The target is YgaV, a putative helix-turn-helix transcriptional regulator from the Rhizobium/Agrobacterium group.

Target sequence: MPNDTNFDDEARLLALLANEKRLLIAGLLLDNELNVGELAKRVGLSQSALSQHLARLREGKVVTTRRDAQTIYYSTTHYGVRKILATLSEIYDQSTATLRNAS

Starting design, an 81-residue helical minibinder: SNADEFAKEFTLEEIQDAHKLLLSFRSSFGDAIRRVDEAERAGKISPEEAEELRRKYRAKRGIVEKLIRVVEAMIPAKRRQ

Here is the predicted structure of the unmutated complex.
Amino acid sequence: MPNDTNFDDEARLLALLANEKRLLIAGLLLDNELNVGELAKRVGLSQSALSQHLARLREGKVVTTRRDAQTIYYSTTHYGVRKILATLSEIYDQSTATLRNAS
Amino acid sequence: SNADEFAKEFTLEEIQDAHKLLLSFRSSFGDAIRRVDEAERAGKISPEEAEELRRKYRAKRGIVEKLIRVVEAMIPAKRRQ
């Protein structure tokens, strides 16, 4: 079982995702494969600002890329990202009425 | 040390933001446990349902508490620089 190796990887992932925009990006990329233009539009960032966040996520091995001709697509299958988002959903689903929707 | 290496990768602000998020998770799981207790007392859920939910939230809070300790160790490492 992997739980006795360390919490350093989980803590590093948490520190990386404690940024609102990086968390949103990671969540979108769990269910979608998106290029920079599509992703920038969805998260409300300039492509320059988005590229800085994507560089951090790629350096942290949270996201991967696939090239198709001249276009680069981003996605993630990172289990830790999925688990963090599932935990957040559980908290809000079990403890909130509609008035405590996602912010 | 591991804390020193993490301090090199992240700014103090990023570490502090992670800390705040973890404290919020801990508080939310504590609140969830209290609401389970209240629902059980009000007869809205069975004792068996209540114990299952408490076990779930305690386990999640335990993981969060371990992560809080890891992140808190990073803060002194940054300040020694």
């Amino acid at each position: 079982m992997p739980n006795d190796t360390n919490f350093d990887d989980e803590a590093r992932l948490l520190a990386l995702l404690a940024n609102e925009k990086r968390l949103l990006i990671a969540g979108l990329l769990l269910d979608n494969e998106l290029n920079v233009g599509e992703l920038a539009k969805r998260v409300g960032l300039s492509q320059s600002a988005l590229s800085q966040h994507l560089a951090r996520l790629r350096e942290g091995k949270v996201v991967t890329t696939r090239r198709d001709a001249q276009t680069i697509y981003y996605s993630t299958t990172h289990y830790g990202v999925r688990k963090i988002l599932a935990t957040l959903s559980e908290i809000y689903d079990q403890s909130t009425a509609t008035l405590r929707n996602a912010s | 040390s591991n804390a020193d290496e993490f301090a090199k990768e992240f700014t103090l602000e990023e570490i502090q933001d992670a800390h705040k998020l973890l404290l919020s998770f801990r508080s939310s799981f504590g609140d969830a446990i209290r609401r389970v207790d209240e629902a059980e007392r009000a007869g809205k859920i069975s004792p068996e349902e209540a114990e299952e939910l408490r076990r779930k939230y305690r386990a999640k809070r335990g993981i969060v508490e371990k992560l809080i300790r890891v992140v808190e160790a990073m803060i002194p490492a940054k300040r020694r620089q």

The site is mostly helical. On the target, it spans Phe7 to Arg22, takes in Arg56, and includes a later stretch around Thr87, Glu90 and Ile91, mixing nonpolar surface with charged side chains. All structures and binding outcomes here are computed predictions, not measurements. Each design mutates the template, meaning the best binder so far.

## Design 1

Glu9Lys + Glu14Trp + Phe25Ala changes the binder's first two helices. Glu9 forms a salt bridge with target Arg12, Glu14 pairs with target Arg22 and Arg56, and Phe25 lies against target Leu88 and Ile91. With these mutations, the binder is predicted to bind less readily.

No reliable pose emerges. Losing charge pairing and aromatic packing could each hurt, but their shares cannot be separated.

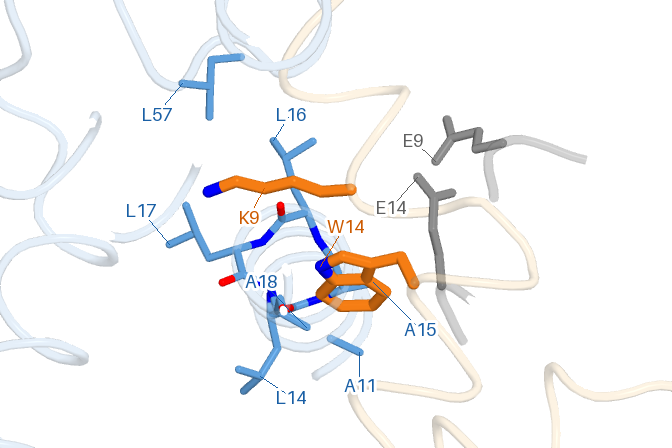
Glu14Trp and Glu9Lys overlaid on the template's pose near target Ala15, Leu16 and Ala18, with old side chains gray, new ones orange and target residues blue. These views use one predicted model apiece and draw its polar contacts as dashes; the text counts only contacts that most of the models share.

## Design 2

Phe10Gln alters the loop after the first helix, where Phe10 rests on target Arg12, Ala15 and Leu16. The prediction is that it probably impairs binding.

The binder's placement becomes uncertain. A polar amide likely makes a poor substitute for a ring covering nonpolar surface.

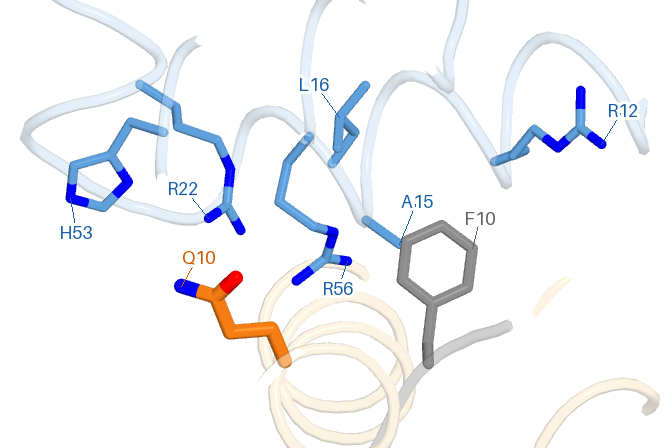
Phe10Gln overlaid on the template's pose beside target Arg12, Ala15 and Leu16.

## Design 3

Phe6Glu + Arg35Pro + Lys60Arg places a mutation in each helix. Phe6 contacts target Ala11 and Arg12, Arg35 grazes target Ser95, and Lys60 pairs with target Glu90. Taken together, the mutations appear to disfavor modelled binding.

The complex is too uncertain to assign contacts. Proline may disrupt the second helix, and glutamate may forfeit the ring's packing, though neither is tested alone.

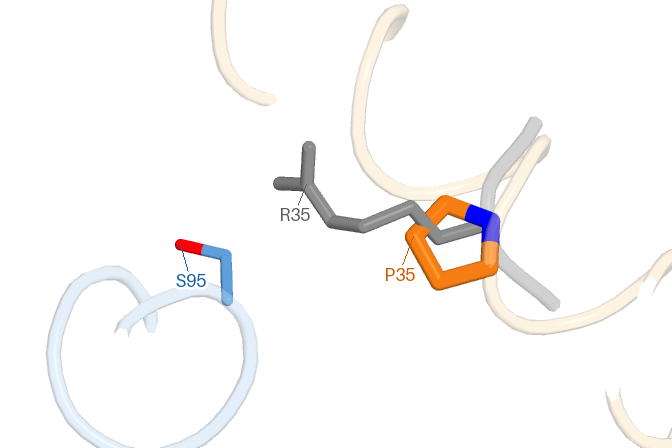
Arg35Pro overlaid on the template's pose near target Ser95.

## Design 4

Ala18Ile enlarges a second-helix residue that sits against target Ala15. The computed consequence for complex formation is a loss.

No dependable arrangement is found. The helices may approach too closely here to admit a branched side chain.

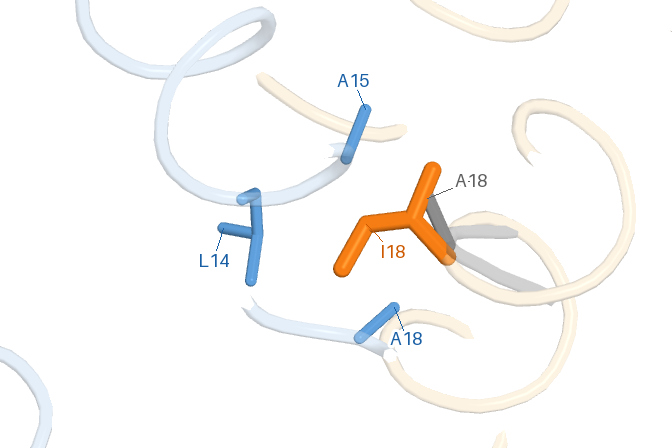
Ala18Ile overlaid on the template's pose facing target Leu14, Ala15 and Ala18.

## Design 5

Tyr57Arg replaces a third-helix ring that only brushes target Gln94. The binder is now expected to engage the target less readily.

Its pose is unreliable, and the faint original contact does not explain the loss.

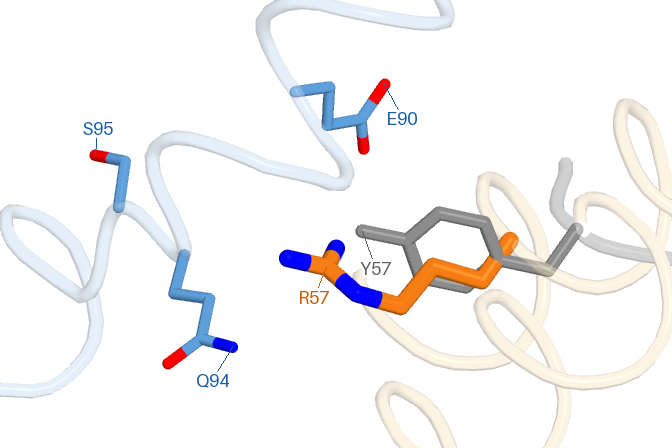
Tyr57Arg with target Glu90, Gln94 and Ser95.

## Design 6

Asp17Ile removes a charge from the second helix, at a position in marginal contact with target Ala18. In the model, this probably impairs binding.

There is no trustworthy pose, so the contacts offer no explanation. The starting design is still the template.

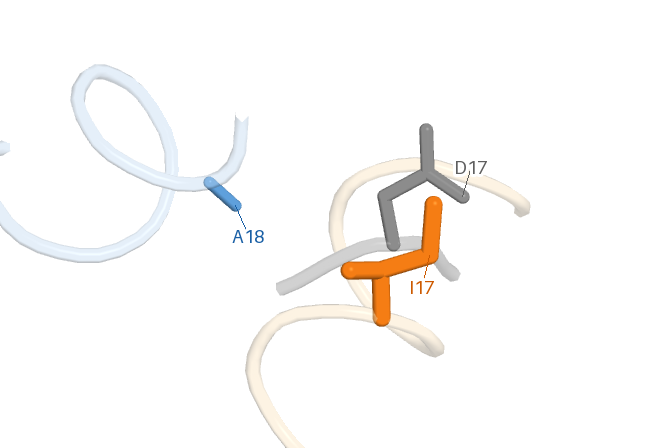
Asp17Ile beside target Ala18.

## Design 7

Ser28Gly deletes a small second-helix side chain that leans on target Ile91. Taken on its own, it appears to favor predicted binding, and the design becomes the template.

Gly28 hardly reaches target Ile91. Binder Phe25 gains contact with target Thr87, while binder Asn2 loses its hydrogen bond to target Asp8. Glycine usually costs helix stability, but here the freed space may let neighboring residues settle against the target.

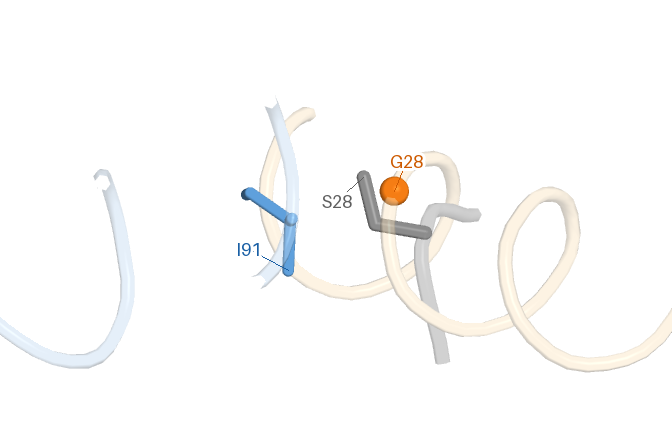
Ser28Gly opposite target Ile91.

## Design 8

Ile63His puts a polar ring in the third helix, where isoleucine contacts target Phe7. For complex formation, the predicted result is a gain, and His63 is carried forward.

Histidine keeps that contact and adds a hydrogen bond to target Glu10. The bond from binder Asn2 to target Asp8 also returns. Histidine plausibly suits a spot where an aromatic ring and a carboxylate lie together.

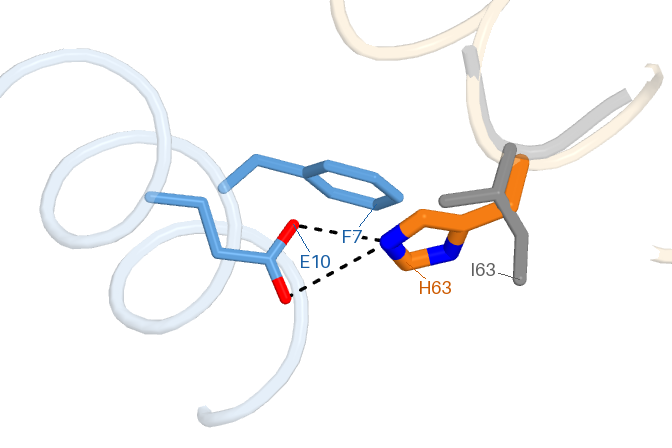
Ile63His with target Phe7 and Glu10.

## Design 9

Glu14Leu + Leu53Val + Val70Phe changes the partner of target Arg22 and Arg56, along with two third-helix residues. Leu53 touches target Leu99, and Val70 touches target Phe7. The resulting binder is predicted to bind far less readily.

No credible complex is obtained. Leucine cannot replace the salt bridges, and phenylalanine may crowd the interface, but no single mutation can be blamed.

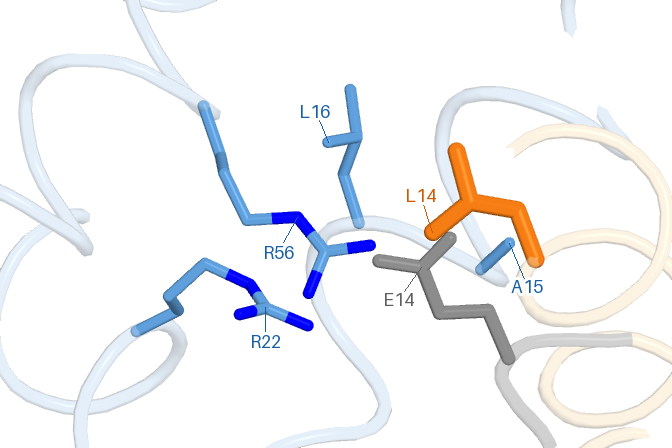
Glu14Leu among target Ala15, Leu16, Arg22 and Arg56.

## Design 10

Ala32Leu lengthens a second-helix residue that just reaches target Gln94. By computation, it probably improves binding, and it joins the template.

Leu32 lies against target Glu90 and Ile91, although binder Arg35 loses contact with target Gln94. The longer side chain seems to fill space that alanine leaves empty, one helical turn from binder Gly28.

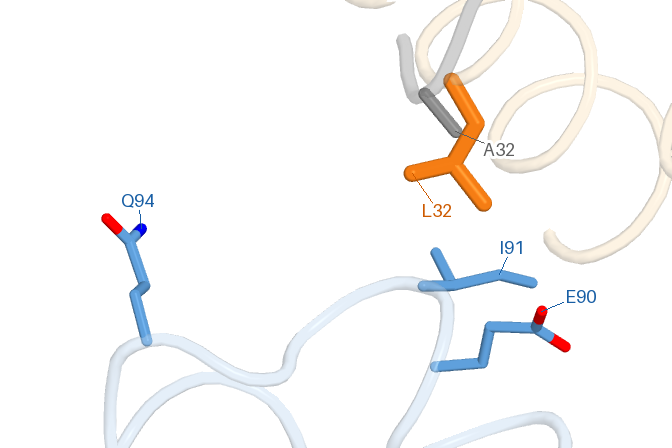
Ala32Leu near target Glu90, Ile91 and Gln94.

## Design 11

His63Phe exchanges the ring that contacts target Phe7 and hydrogen-bonds to target Glu10. In isolation, it appears to disfavor computed binding, so His63 stays.

Phe63 still meets target Phe7 but cannot form the hydrogen bond. Added packing of binder Glu9 on target Arg12 and binder Val70 on target Phe7 does not compensate. Since both isoleucine and phenylalanine trail histidine, the polar interaction likely matters.

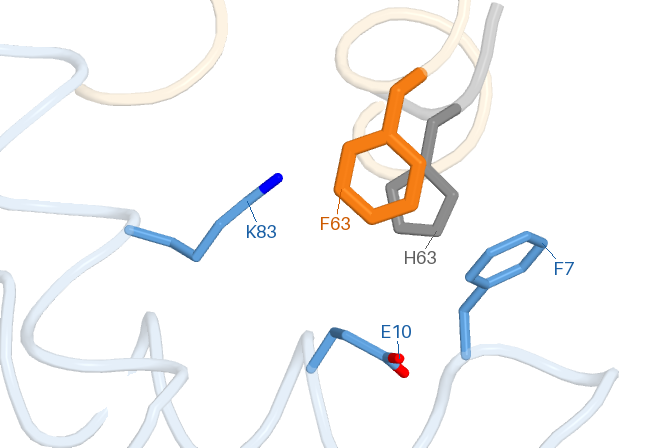
His63Phe with target Phe7, Glu10 and Lys83.

## Design 12

Phe6Met + Glu14Asp + Leu67Val preserves each position's nonpolar or acidic character. Phe6 covers target Ala11, Arg12 and Ala15, Glu14 pairs with target Arg22 and Arg56, and third-helix Leu67 contacts target Phe7 and Glu10. The modelled consequence for complex formation is a gain, and all three enter the template.

Met6 lies along target Asp8 and Arg12, and Asp14 keeps the salt bridges. Binder Val67, Val70 and Val71 gain contact with target Ala11, and Val70 also with target Phe7. Binder Glu9 and Phe10 lose contacts with target Arg56. The smaller valine may seat the third helix better, but credit belongs to the set.

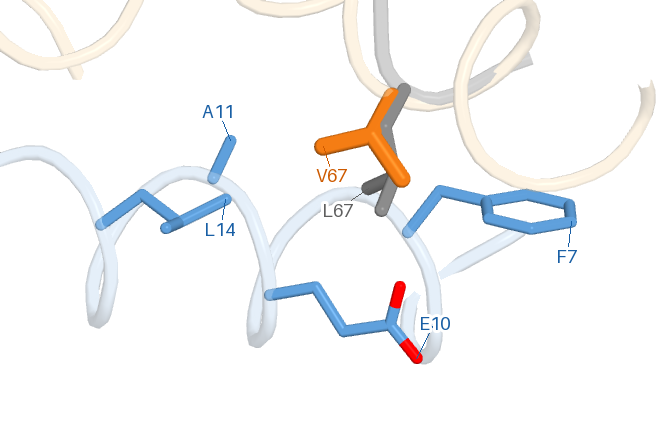
Leu67Val facing target Phe7, Glu10, Ala11 and Leu14.

## Design 13

Tyr57Phe + Gly62Ala + Val67Leu is confined to the third helix. Tyr57 now rests on target Glu90, Gly62 has no consistent partner, and Val67 meets target Phe7, Glu10 and Ala11. So modified, the binder is expected to bind less readily, and the template stands.

Phe57 adds contact with target Leu99, while Leu67 gives up target Ala11. Among other shifts, binder His63 loses packing against target Glu10, as does binder Val70 against target Phe7. This fits a preference for valine at position 67 without isolating it.

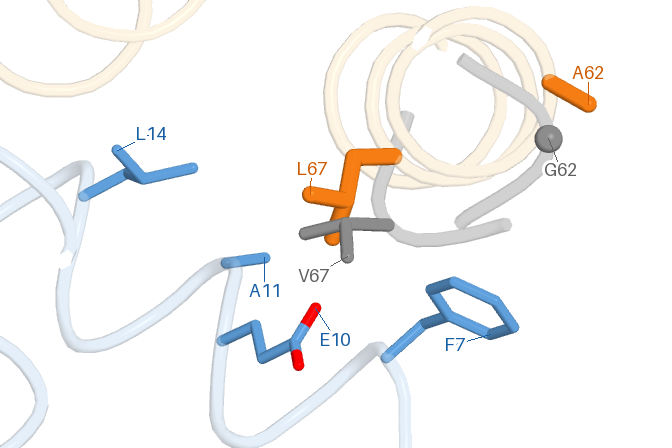
Val67Leu and Gly62Ala with target Phe7, Glu10, Ala11 and Leu14.

## Design 14

Lys44Glu reverses a charge in the loop between the second and third helices, where lysine skims target Asn101. It probably makes no difference to predicted binding and is not kept.

Glu44 forms a hydrogen bond with target Thr96 and a backbone hydrogen bond with target Arg100. Binder Arg35 bonds to the backbone of target Asp93 and Gln94. Such peripheral bonds may do little more than replace bonds to water.

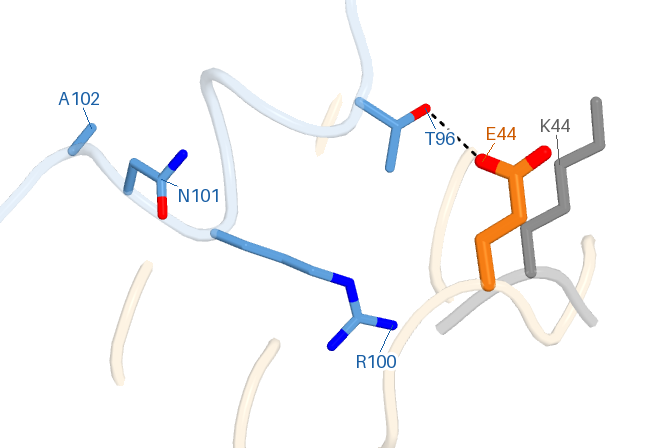
Lys44Glu near target Thr96, Arg100 and Asn101.

## Design 15

Asn2His + Phe10Met + Lys60Arg alters separate parts of the interface. First-helix Asn2 hydrogen-bonds to target Asp8, Phe10 covers target Arg12, Ala15 and Leu16, and Lys60 both packs and pairs with target Glu90. As a group, the mutations appear to disfavor modelled binding and are dropped.

His2 and Arg60 preserve the polar interactions, but Met10 misses target Leu16 and Arg60 no longer packs against target Glu90. Loss of the ring at position 10 is a plausible contributor, given the result for Phe10Gln.

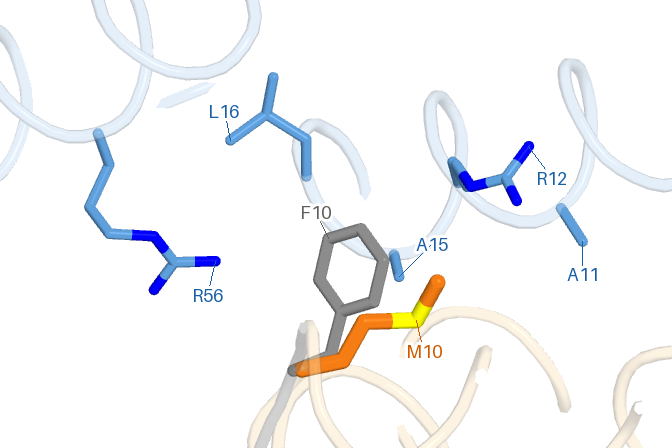
Phe10Met beside target Arg12, Ala15 and Leu16.

## Design 16

Glu38Val replaces a second-helix residue that has no lasting contact with the target. The computed effect on complex formation is essentially nil, and the template is unchanged.

Val38 finds no regular partner either, which likely explains the indifference.

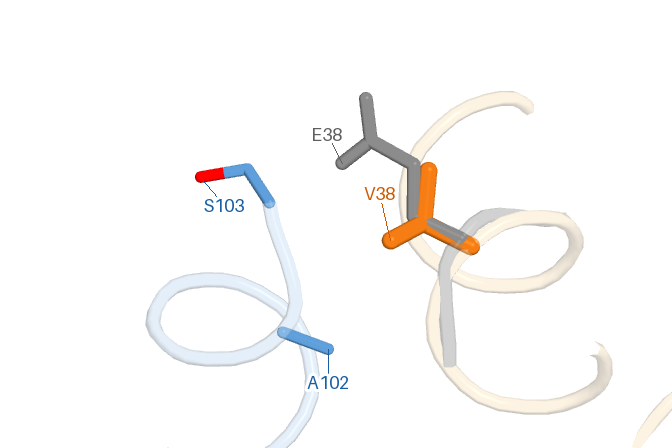
Glu38Val with target Ala102 and Ser103.

## Design 17

Gly28Leu adds bulk where glycine scarcely meets target Ile91. The binder is now predicted to bind far less readily, so Gly28 stays.

Leu28 contacts target Glu90 and Ile91, but binder Phe29 and Leu32 both lose target Ile91, and binder Lys56 loses its salt bridge to target Glu90. Leucine seems to act as a wedge that displaces its neighbors, consistent with glycine also outperforming serine.

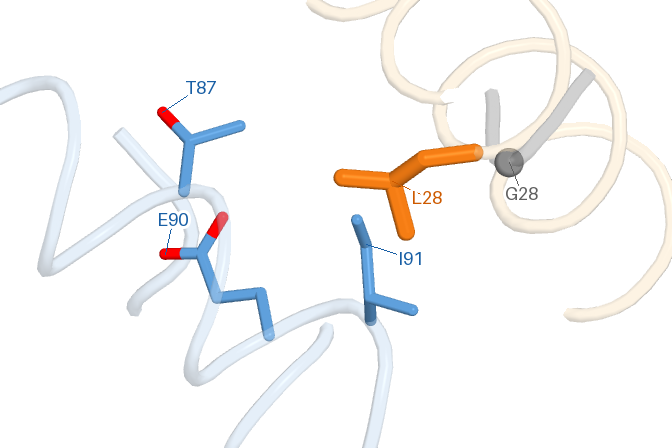
Gly28Leu against target Thr87, Glu90 and Ile91.

## The best design

Design 12 is the overall best, with predicted binding far better than the start. It carries Phe6Met + Glu14Asp + Ser28Gly + Ala32Leu + Ile63His + Leu67Val, and its interface is modelled with confidence.

Final sequence: SNADEMAKEFTLEDIQDAHKLLLSFRSGFGDLIRRVDEAERAGKISPEEAEELRRKYRAKRGHVEKVIRVVEAMIPAKRRQ

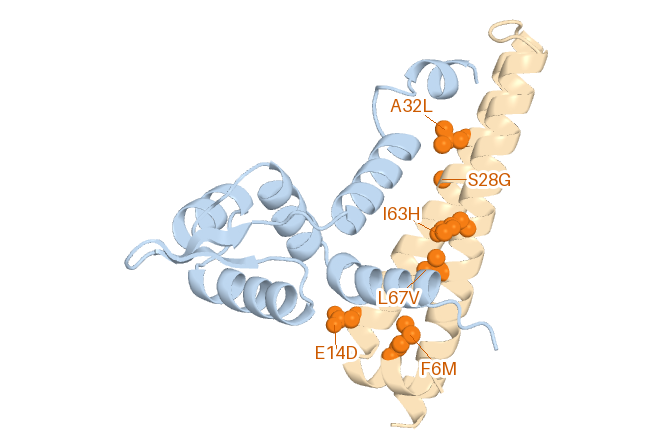
The final complex, with the target pale blue, the binder pale orange and side chains that differ from the start as orange spheres.

## What the target wants

Around target Thr87, Leu88 and Ile91, the predictions favor a nonpolar binder face of Phe25, Phe29 and Leu32, with glycine leaving room at position 28. Around target Ala15, they favor an aromatic ring at binder position 10 and a small residue at 18. Target Phe7 and Glu10 are best served by binder His63, which offers both packing and a hydrogen bond. Binder Met6 and compact valines at 67, 70 and 71 complete the packing on that target helix, though none is tested alone.

The favored designs also match charges, with binder Glu9 at target Arg12, an acidic residue 14 at target Arg22 and Arg56, and binder Lys56 and Lys60 at target Glu90. Support for these pairs comes from modelled contacts and combined mutations.

The predictions argue against bulk at binder positions 18 and 28, glutamine at 10, a purely nonpolar residue at 63, isoleucine at 17 and arginine at 57. Less directly, they discourage removing the charge at 14 or putting proline in the second helix. The mutations tried at peripheral positions 38 and 44 bring no predicted benefit, even where they add hydrogen bonds.